# Substitutions in a minibinder against SlyA

The target is the transcriptional regulator SlyA.

Target sequence: MEEYIIKFATIIKELKRKNRSVISSYKLSPNEIDILVALDMEVYDKAAEIAERFEISKSLVCRSVDSLIKKGYIDTKKDEKDKRITRLILKEDAKPIVKLLKENRNKTTEVILKGIDKDELAIFNKVLDQMKKNLL

Starting binder sequence: MSERQRPLREVALEVVRNPERKEAIIDEYVKANPDLFDDEAEVLTIAHAVAGWPPPIADAIVDEALQ

Predicted structure:
Amino acid sequence: MEEYIIKFATIIKELKRKNRSVISSYKLSPNEIDILVALDMEVYDKAAEIAERFEISKSLVCRSVDSLIKKGYIDTKKDEKDKRITRLILKEDAKPIVKLLKENRNKTTEVILKGIDKDELAIFNKVLDQMKKNLL
Amino acid sequence: MSERQRPLREVALEVVRNPERKEAIIDEYVKANPDLFDDEAEVLTIAHAVAGWPPPIADAIVDEALQ
Repeated sequence: MEEYIIKFATIIKELKRKNRSVISSYKLSPNEIDILVALDMEVYDKAAEIAERFEISKSLVCRSVDSLIKKGYIDTKKDEKDKRITRLILKEDAKPIVKLLKENRNKTTEVILKGIDKDELAIFNKVLDQMKKNLL
Repeated sequence: MSERQRPLREVALEVVRNPERKEAIIDEYVKANPDLFDDEAEVLTIAHAVAGWPPPIADAIVDEALQ
């Protein structure tokens, strides 16, 4: 087996383990976590945008939105310009959860990138982009 | 409702095989199963993400998600 494939599998396995730990503690599904993260980034606040960005089906995003509303973590409001558009809003009760998720992500990124300079990382990202393109 | 649902694996593989129809297939399944569990939703999310991938790889990923 190619050495780099084993390295990828090991890194992905550890990342999944860390994410599952956060999920277990708050009883959040992976899709619910993605929605909360997207709203905290303040770039996406519509379900369709989140579905496309995270490659999750629109039906499953809607299901997770309903679940997050019931848990009191998000709310909805109608867009002022087009009332057919529903926007998602993080509630205060979700802020400690999102803070923990961001801290875990930042710690993981810092650990993974330690000892890697910017030029090495840029080359690595280009290699990953090509591998993704070849696989898809 | 759940008594008449298709086996989840069959639905997930249909999603993988039909990337242009993946949204419709998942929507029909979700509507037919209003009490869908989170782990079942995760299998469908994984199938959605790998739809159109080479069958040996996509099938293995779906089977792993079902465990």

All structures and binding effects described here are computed predictions, not measurements.

## 1. Val30→Phe

Q: Binder Val30, in helix 2, rests against target Ser59 and Leu60. Would one expect Val30→Phe to bind less well than the starting baseline?

A: Yes, weaker binding is expected. The variant has no reliable pose, possibly because the ring is too bulky here.

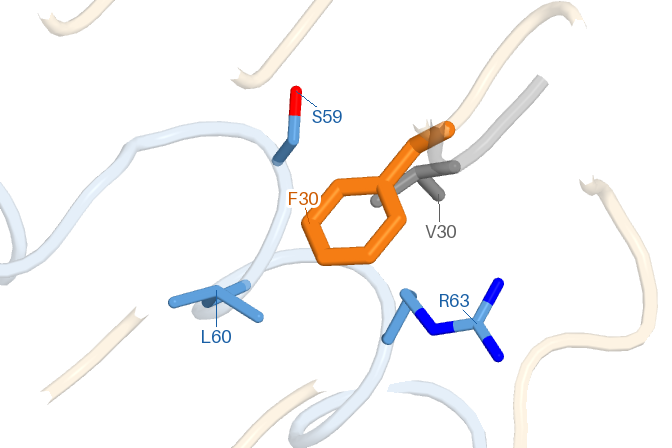
Val30→Phe, with the old side chain gray, the new one orange, and target Ser59, Leu60 and Arg63 blue. Throughout, dashed lines are the polar contacts of just the one model drawn; the text follows the consensus of the predictions, so the two can differ.

## 2. Leu36→Lys

Q: The backbone of binder loop residue Leu36 hydrogen-bonds to target Arg63. Does Leu36→Lys compromise predicted binding?

A: Yes, it does. The binder's placement becomes uncertain, and a positive charge may be unwelcome beside Arg63.

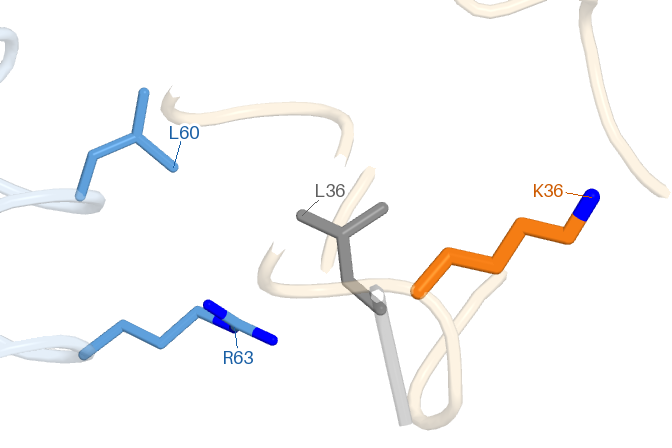
Leu36→Lys overlaid on the baseline pose, near target Leu60 and Arg63.

## 3. Ala49→Arg

Q: Binder Ala49, in helix 3, only grazes target Glu55. Does Ala49→Arg help or hurt?

A: It helps predicted binding greatly and joins the baseline. Arg49 forms a salt bridge with target Asp34, hydrogen-bonds to the backbone of Phe54 and Glu55, and lies against Glu55. Its long, positive side chain probably reaches an acidic patch that alanine cannot.

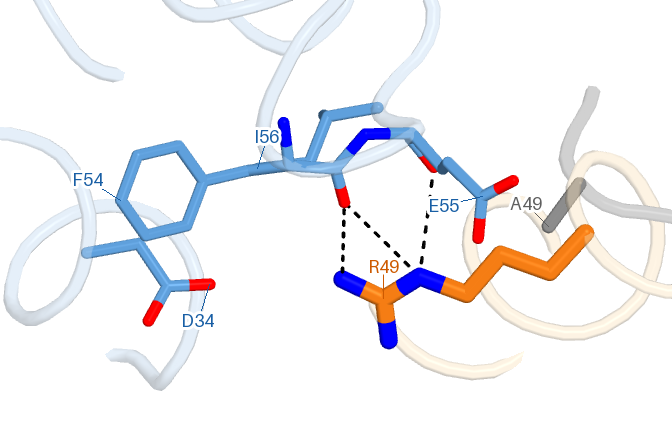
Ala49→Arg with target Asp34, Phe54, Glu55 and Ile56.

## 4. Asp38→Arg and Thr45→Val

Q: In helix 3, binder Asp38 touches target Ser29, sits near Glu32 and forms a salt bridge with Arg63. Binder Thr45 hydrogen-bonds to target Asn31 and touches Ile56. True or false: Asp38→Arg with Thr45→Val strengthens binding.

A: False; predicted binding gets much weaker, with no dependable pose. Removing the acid and the hydroxyl could each contribute.

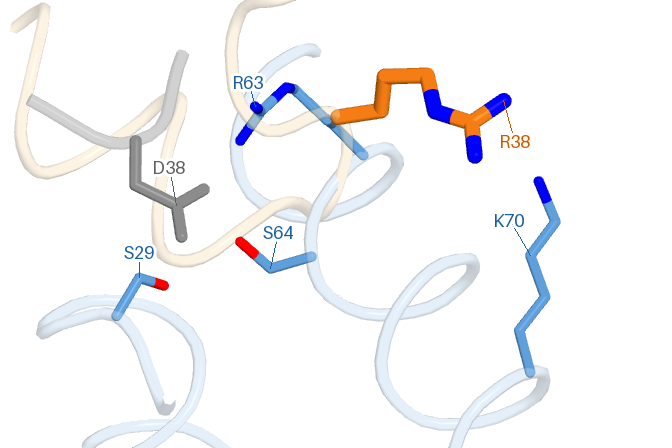
Asp38→Arg overlaid on the baseline pose, near target Ser29, Arg63, Ser64 and Lys70.

## 5. Asp27→Ala and His48→Tyr

Q: Binder Asp27 (helix 2) hydrogen-bonds to target Ser59. Binder His48 (helix 3) lies along target Glu55, Ile56 and Ser57, hydrogen-bonding to the Glu55 backbone. Would Asp27→Ala with His48→Tyr bind better or worse?

A: Better, by prediction, and both substitutions are kept. Tyr48 covers the same residues without the hydrogen bond. Ala27 only brushes target Ser59, while binder Glu23 gains hydrogen bonds to Ser57 and Ser59. Either the larger ring or these new bonds might explain the gain.

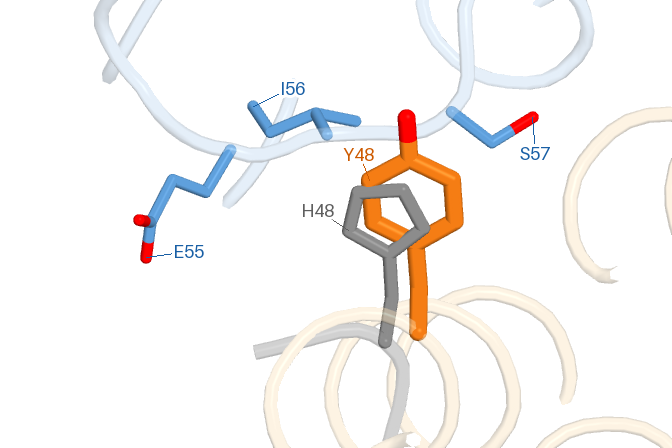
His48→Tyr with target Glu55, Ile56 and Ser57.

## 6. Leu36→Glu and Phe37→Arg

Q: In the binder loop, Leu36 leans on target Arg63 and bonds to it through the backbone, while Phe37 grazes it. Would one expect Leu36→Glu with Phe37→Arg to bind less well than the baseline?

A: Yes, weaker binding is expected. Glu36 hardly reaches Arg63, and Arg37 makes no lasting contact. The backbone of binder Asn33 picks up a bond to Arg63, apparently too little compensation.

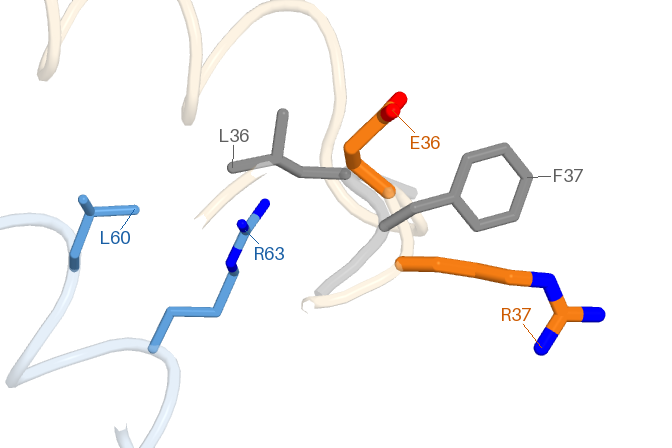
Leu36→Glu and Phe37→Arg with target Leu60 and Arg63.

## 7. Glu23→Tyr and Leu36→Ile

Q: Binder Glu23, in helix 2, hydrogen-bonds to target Ser57, Ser59 and the backbone of Lys58 and Ser59. Binder Leu36 holds target Arg63. Does Glu23→Tyr with Leu36→Ile compromise predicted binding?

A: Yes, severely, and no trustworthy pose emerges. Tyrosine probably cannot reproduce the carboxylate's bonds, though isoleucine may also disturb the loop.

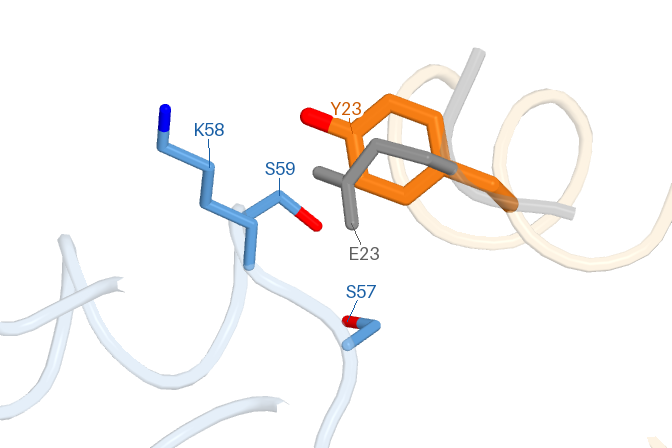
Glu23→Tyr with target Ser57, Lys58 and Ser59.

## 8. Tyr48→His

Q: Binder Tyr48 lies along target Glu55, Ile56 and Ser57. Does Tyr48→His help or hurt?

A: It hurts predicted binding badly, leaving the pose unresolved. This reverses half of variant 5 and shows that tyrosine matters when Ala27 is present, perhaps because its ring covers more surface.

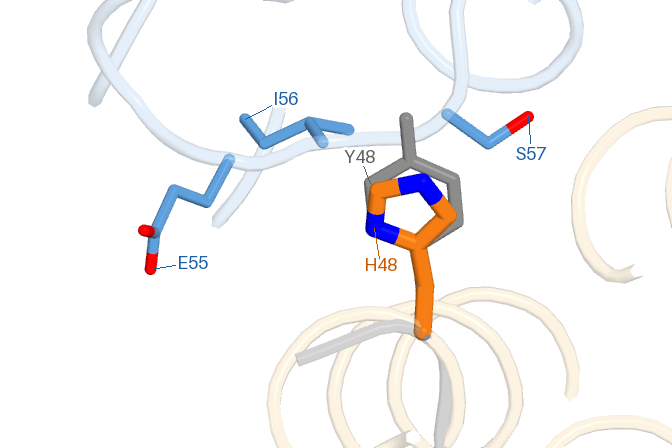
Tyr48→His overlaid on the baseline pose, near target Glu55, Ile56 and Ser57.

## 9. Glu23→Trp and Arg49→His

Q: Binder Glu23 bonds to target Ser57 through Ser59, and binder Arg49 pairs with target Asp34. True or false: Glu23→Trp with Arg49→His strengthens binding.

A: False; predicted binding falls sharply, and the binder cannot be placed reliably. Two polar anchors are probably lost together, so their separate costs are unknown.

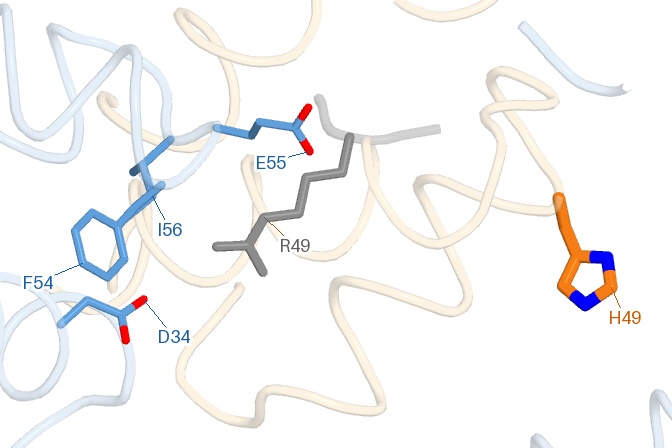
Arg49→His overlaid on the baseline pose, near target Asp34, Phe54 and Glu55.

## 10. Leu44→Trp

Q: Binder Leu44, in helix 3, just reaches target Leu60. Would Leu44→Trp bind better or worse than the baseline?

A: Much worse, by prediction, with no settled pose. Light contact need not mean spare room, and tryptophan may crowd the interface or the binder's own fold.

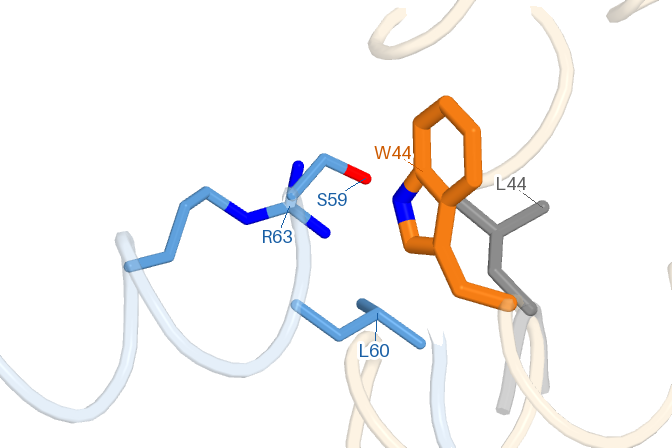
Leu44→Trp with target Ser59, Leu60 and Arg63.

## 11. Glu42→Gln and Tyr48→His

Q: In helix 3, binder Glu42 rests on target Pro30, and binder Tyr48 on target Glu55 through Ser57. Would one expect Glu42→Gln with Tyr48→His to bind less well?

A: Yes, far weaker binding is expected, and the pose is uncertain. Tyr48→His alone also causes a large drop, so glutamine need not be responsible.

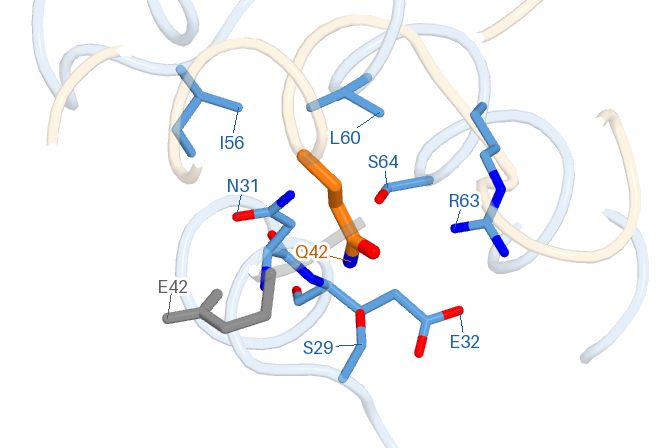
Glu42→Gln overlaid on the baseline pose, with target residues including Ser29, Asn31 and Glu32.

## 12. Ile46→Phe

Q: Binder Ile46, in helix 3, has marginal contact with target Lys16. Does Ile46→Phe compromise predicted binding?

A: Yes, heavily. No convincing pose emerges, and the contacts do not explain so large a loss.

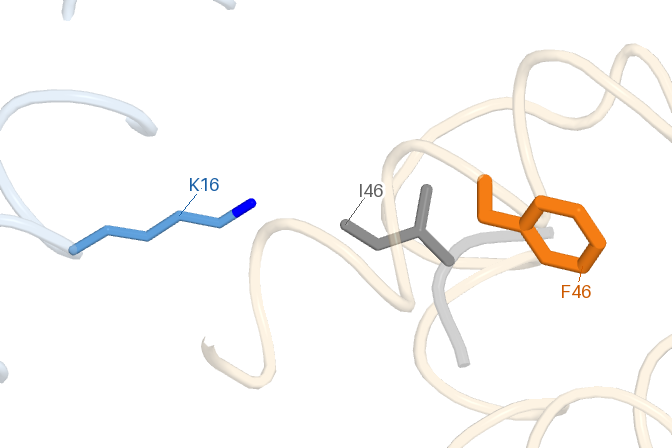
Ile46→Phe overlaid on the baseline pose, near target Lys16.

## 13. Phe37→Thr and Glu42→Gln

Q: Binder Phe37 skims target Arg63, and binder Glu42 sits against target Pro30. Does Phe37→Thr with Glu42→Gln help or hurt?

A: It helps predicted binding, and both substitutions enter the baseline. The Thr37 backbone hydrogen-bonds to Arg63, although binder Leu36 stops leaning on that residue. Gln42 stays against Pro30. The added bond or the removed charge may be responsible, but neither substitution is tested alone.

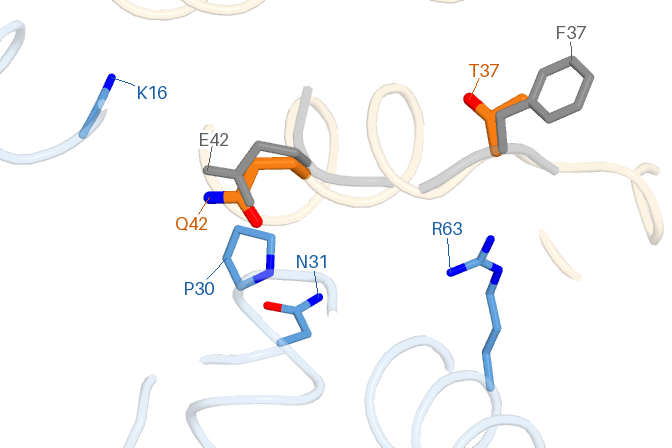
Phe37→Thr and Glu42→Gln with target Lys16, Pro30, Asn31 and Arg63.

## 14. Asp38→Arg

Q: Binder Asp38 still pairs with target Arg63, near Ser29 and Glu32. True or false: Asp38→Arg alone strengthens binding.

A: False; predicted binding gets much weaker. Arg38 touches target Lys27 and Ser29 and bonds to the Lys27 backbone, but approaches the positive Lys71. Target Arg63 loses its salt bridge and its bond to binder Thr37, gaining contacts with binder Pro34 and Leu36. Trading attraction for repulsion is the likely cost.

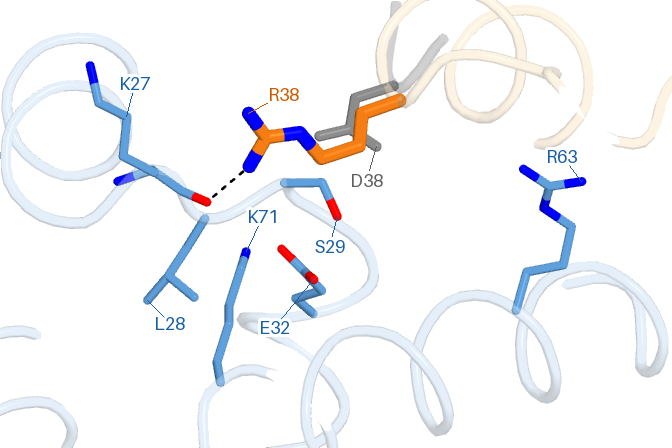
Asp38→Arg with target Lys27, Ser29, Glu32, Arg63 and Lys71.

## 15. Pro54→Leu

Q: Binder loop residue Pro54 lightly touches target Leu135. Would Pro54→Leu bind better or worse than the baseline?

A: Worse, by prediction. Leu54 makes the same faint contact, so the interface offers no clear explanation. Proline may help hold the loop's shape.

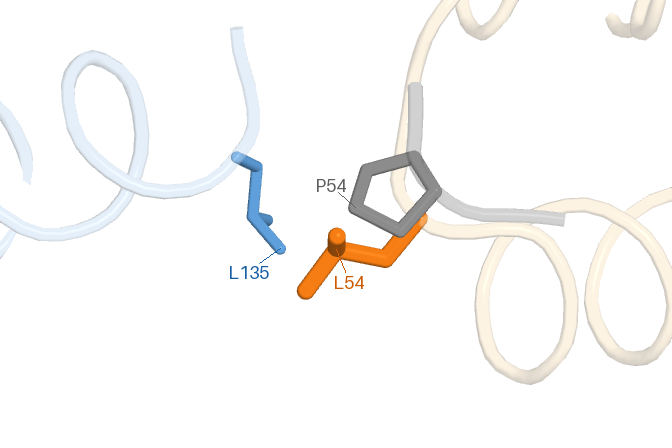
Pro54→Leu with target Leu135.

## 16. Leu36→Tyr and Thr37→Met

Q: Binder Leu36 and Thr37 both hydrogen-bond to target Arg63 through their backbones. Would one expect Leu36→Tyr with Thr37→Met to bind less well?

A: Yes, much weaker binding is expected. Tyr36 lies against target Leu60 and Arg63, while Met37 has no stable contact. Arg63 bonds to the backbone of binder Pro34 instead and loses its salt bridge with binder Asp38. Binder Trp53 also leaves target Leu136. The new packing seems a poor replacement for these contacts.

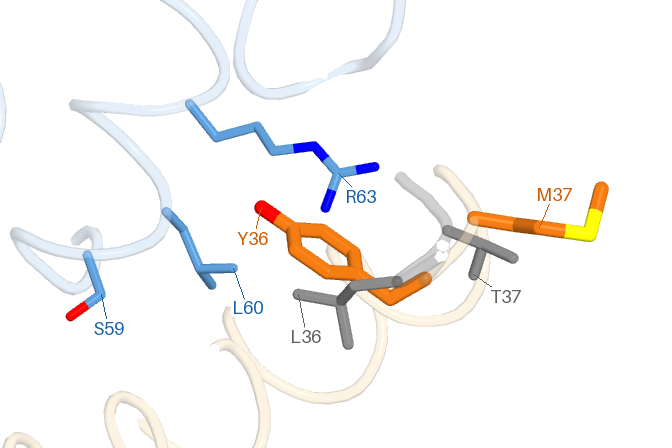
Leu36→Tyr and Thr37→Met with target Ser59, Leu60 and Arg63.

## 17. Tyr48→Trp and Trp53→Leu

Q: Binder Tyr48 covers target Glu55 through Ser57, and binder loop residue Trp53 rests on target Leu136. Does Tyr48→Trp with Trp53→Leu compromise predicted binding?

A: Yes, it does. Trp48 keeps the same partners, but Leu53 has no persistent contact. The shorter reach at position 53 is a plausible cause, though Trp48 may contribute.

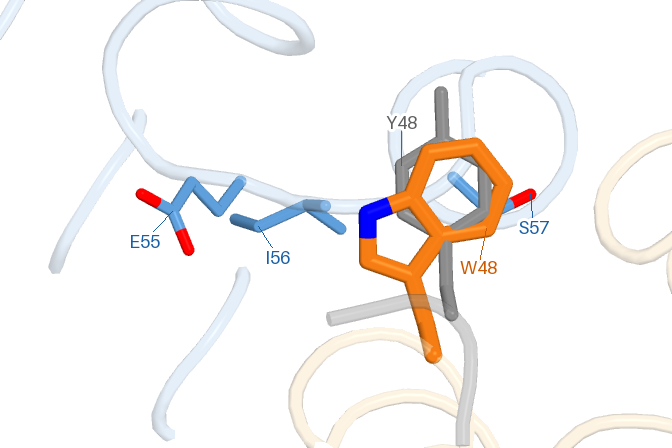
Tyr48→Trp with target Glu55, Ile56 and Ser57.

## 18. Ala41→Tyr

Q: Binder Ala41, in helix 3, brushes target Asn31, Leu60 and Arg63. Does Ala41→Tyr help or hurt?

A: It hurts predicted binding greatly. Tyr41 presses against Asn31 and Leu60, and the binder shifts. Arg63 now bonds to the binder backbone at Val30 and Pro34 rather than Leu36 and Thr37. The ring probably wedges the binder out of position.

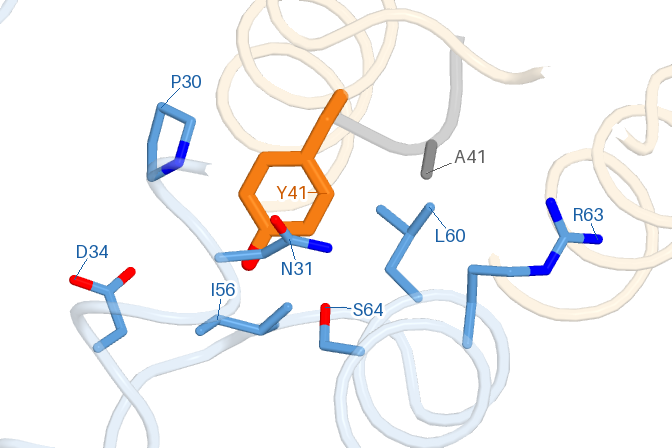
Ala41→Tyr with target residues including Asn31, Leu60 and Arg63.

## 19. Leu36→Lys

Q: Binder Leu36, now beside Thr37, retains its backbone bond to target Arg63. True or false: Leu36→Lys strengthens binding on this baseline.

A: False; predicted binding is far weaker, with no reliable pose. Repulsion from Arg63 may contribute. Paired variants carrying glutamate, isoleucine or tyrosine here also fare worse, so leucine may help shape the loop.

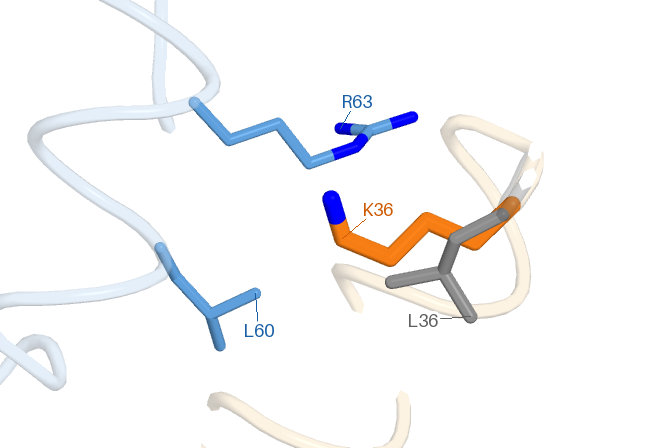
Leu36→Lys overlaid on the baseline pose, near target Leu60 and Arg63.

## What SlyA wants from a binder

The best design is variant 13, predicted to bind far better than the start, with a confidently modelled interface. It carries Asp27→Ala, Phe37→Thr, Glu42→Gln, His48→Tyr and Ala49→Arg.

Final binder sequence: MSERQRPLREVALEVVRNPERKEAIIAEYVKANPDLTDDEAQVLTIAYRVAGWPPPIADAIVDEALQ

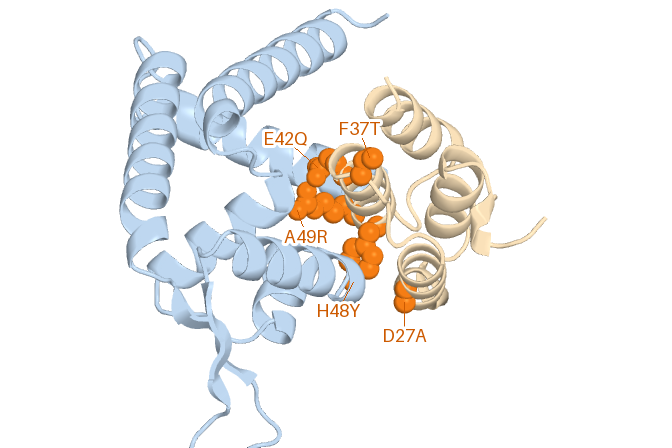
The final complex, with the target pale blue, the binder pale orange and side chains that differ from the start as orange spheres.

The predictions most clearly favor three binder side chains: arginine at 49 to reach target Asp34 and the nearby backbone, tyrosine at 48 to cover target Glu55 through Ser57, and aspartate at 38 to pair with target Arg63. Each is supported by a single substitution.

With less isolated evidence, they favor a carboxylate at binder position 23 facing target Ser57 through Ser59, and a Leu36–Thr37 loop that offers its backbone to target Arg63. Around these anchors, binder Ile26 and Val30 meet target Leu60, binder Gln42 and Thr45 meet target Pro30 and Asn31, and binder Trp53 and Ile57 cover target Leu136 and Leu135.

The predictions disfavor positive charge at binder positions 36 and 38, histidine at 48, leucine in place of Pro54, and large aromatic rings at 30, 41, 44 and 46, where the smaller aliphatic side chains appear to fit better.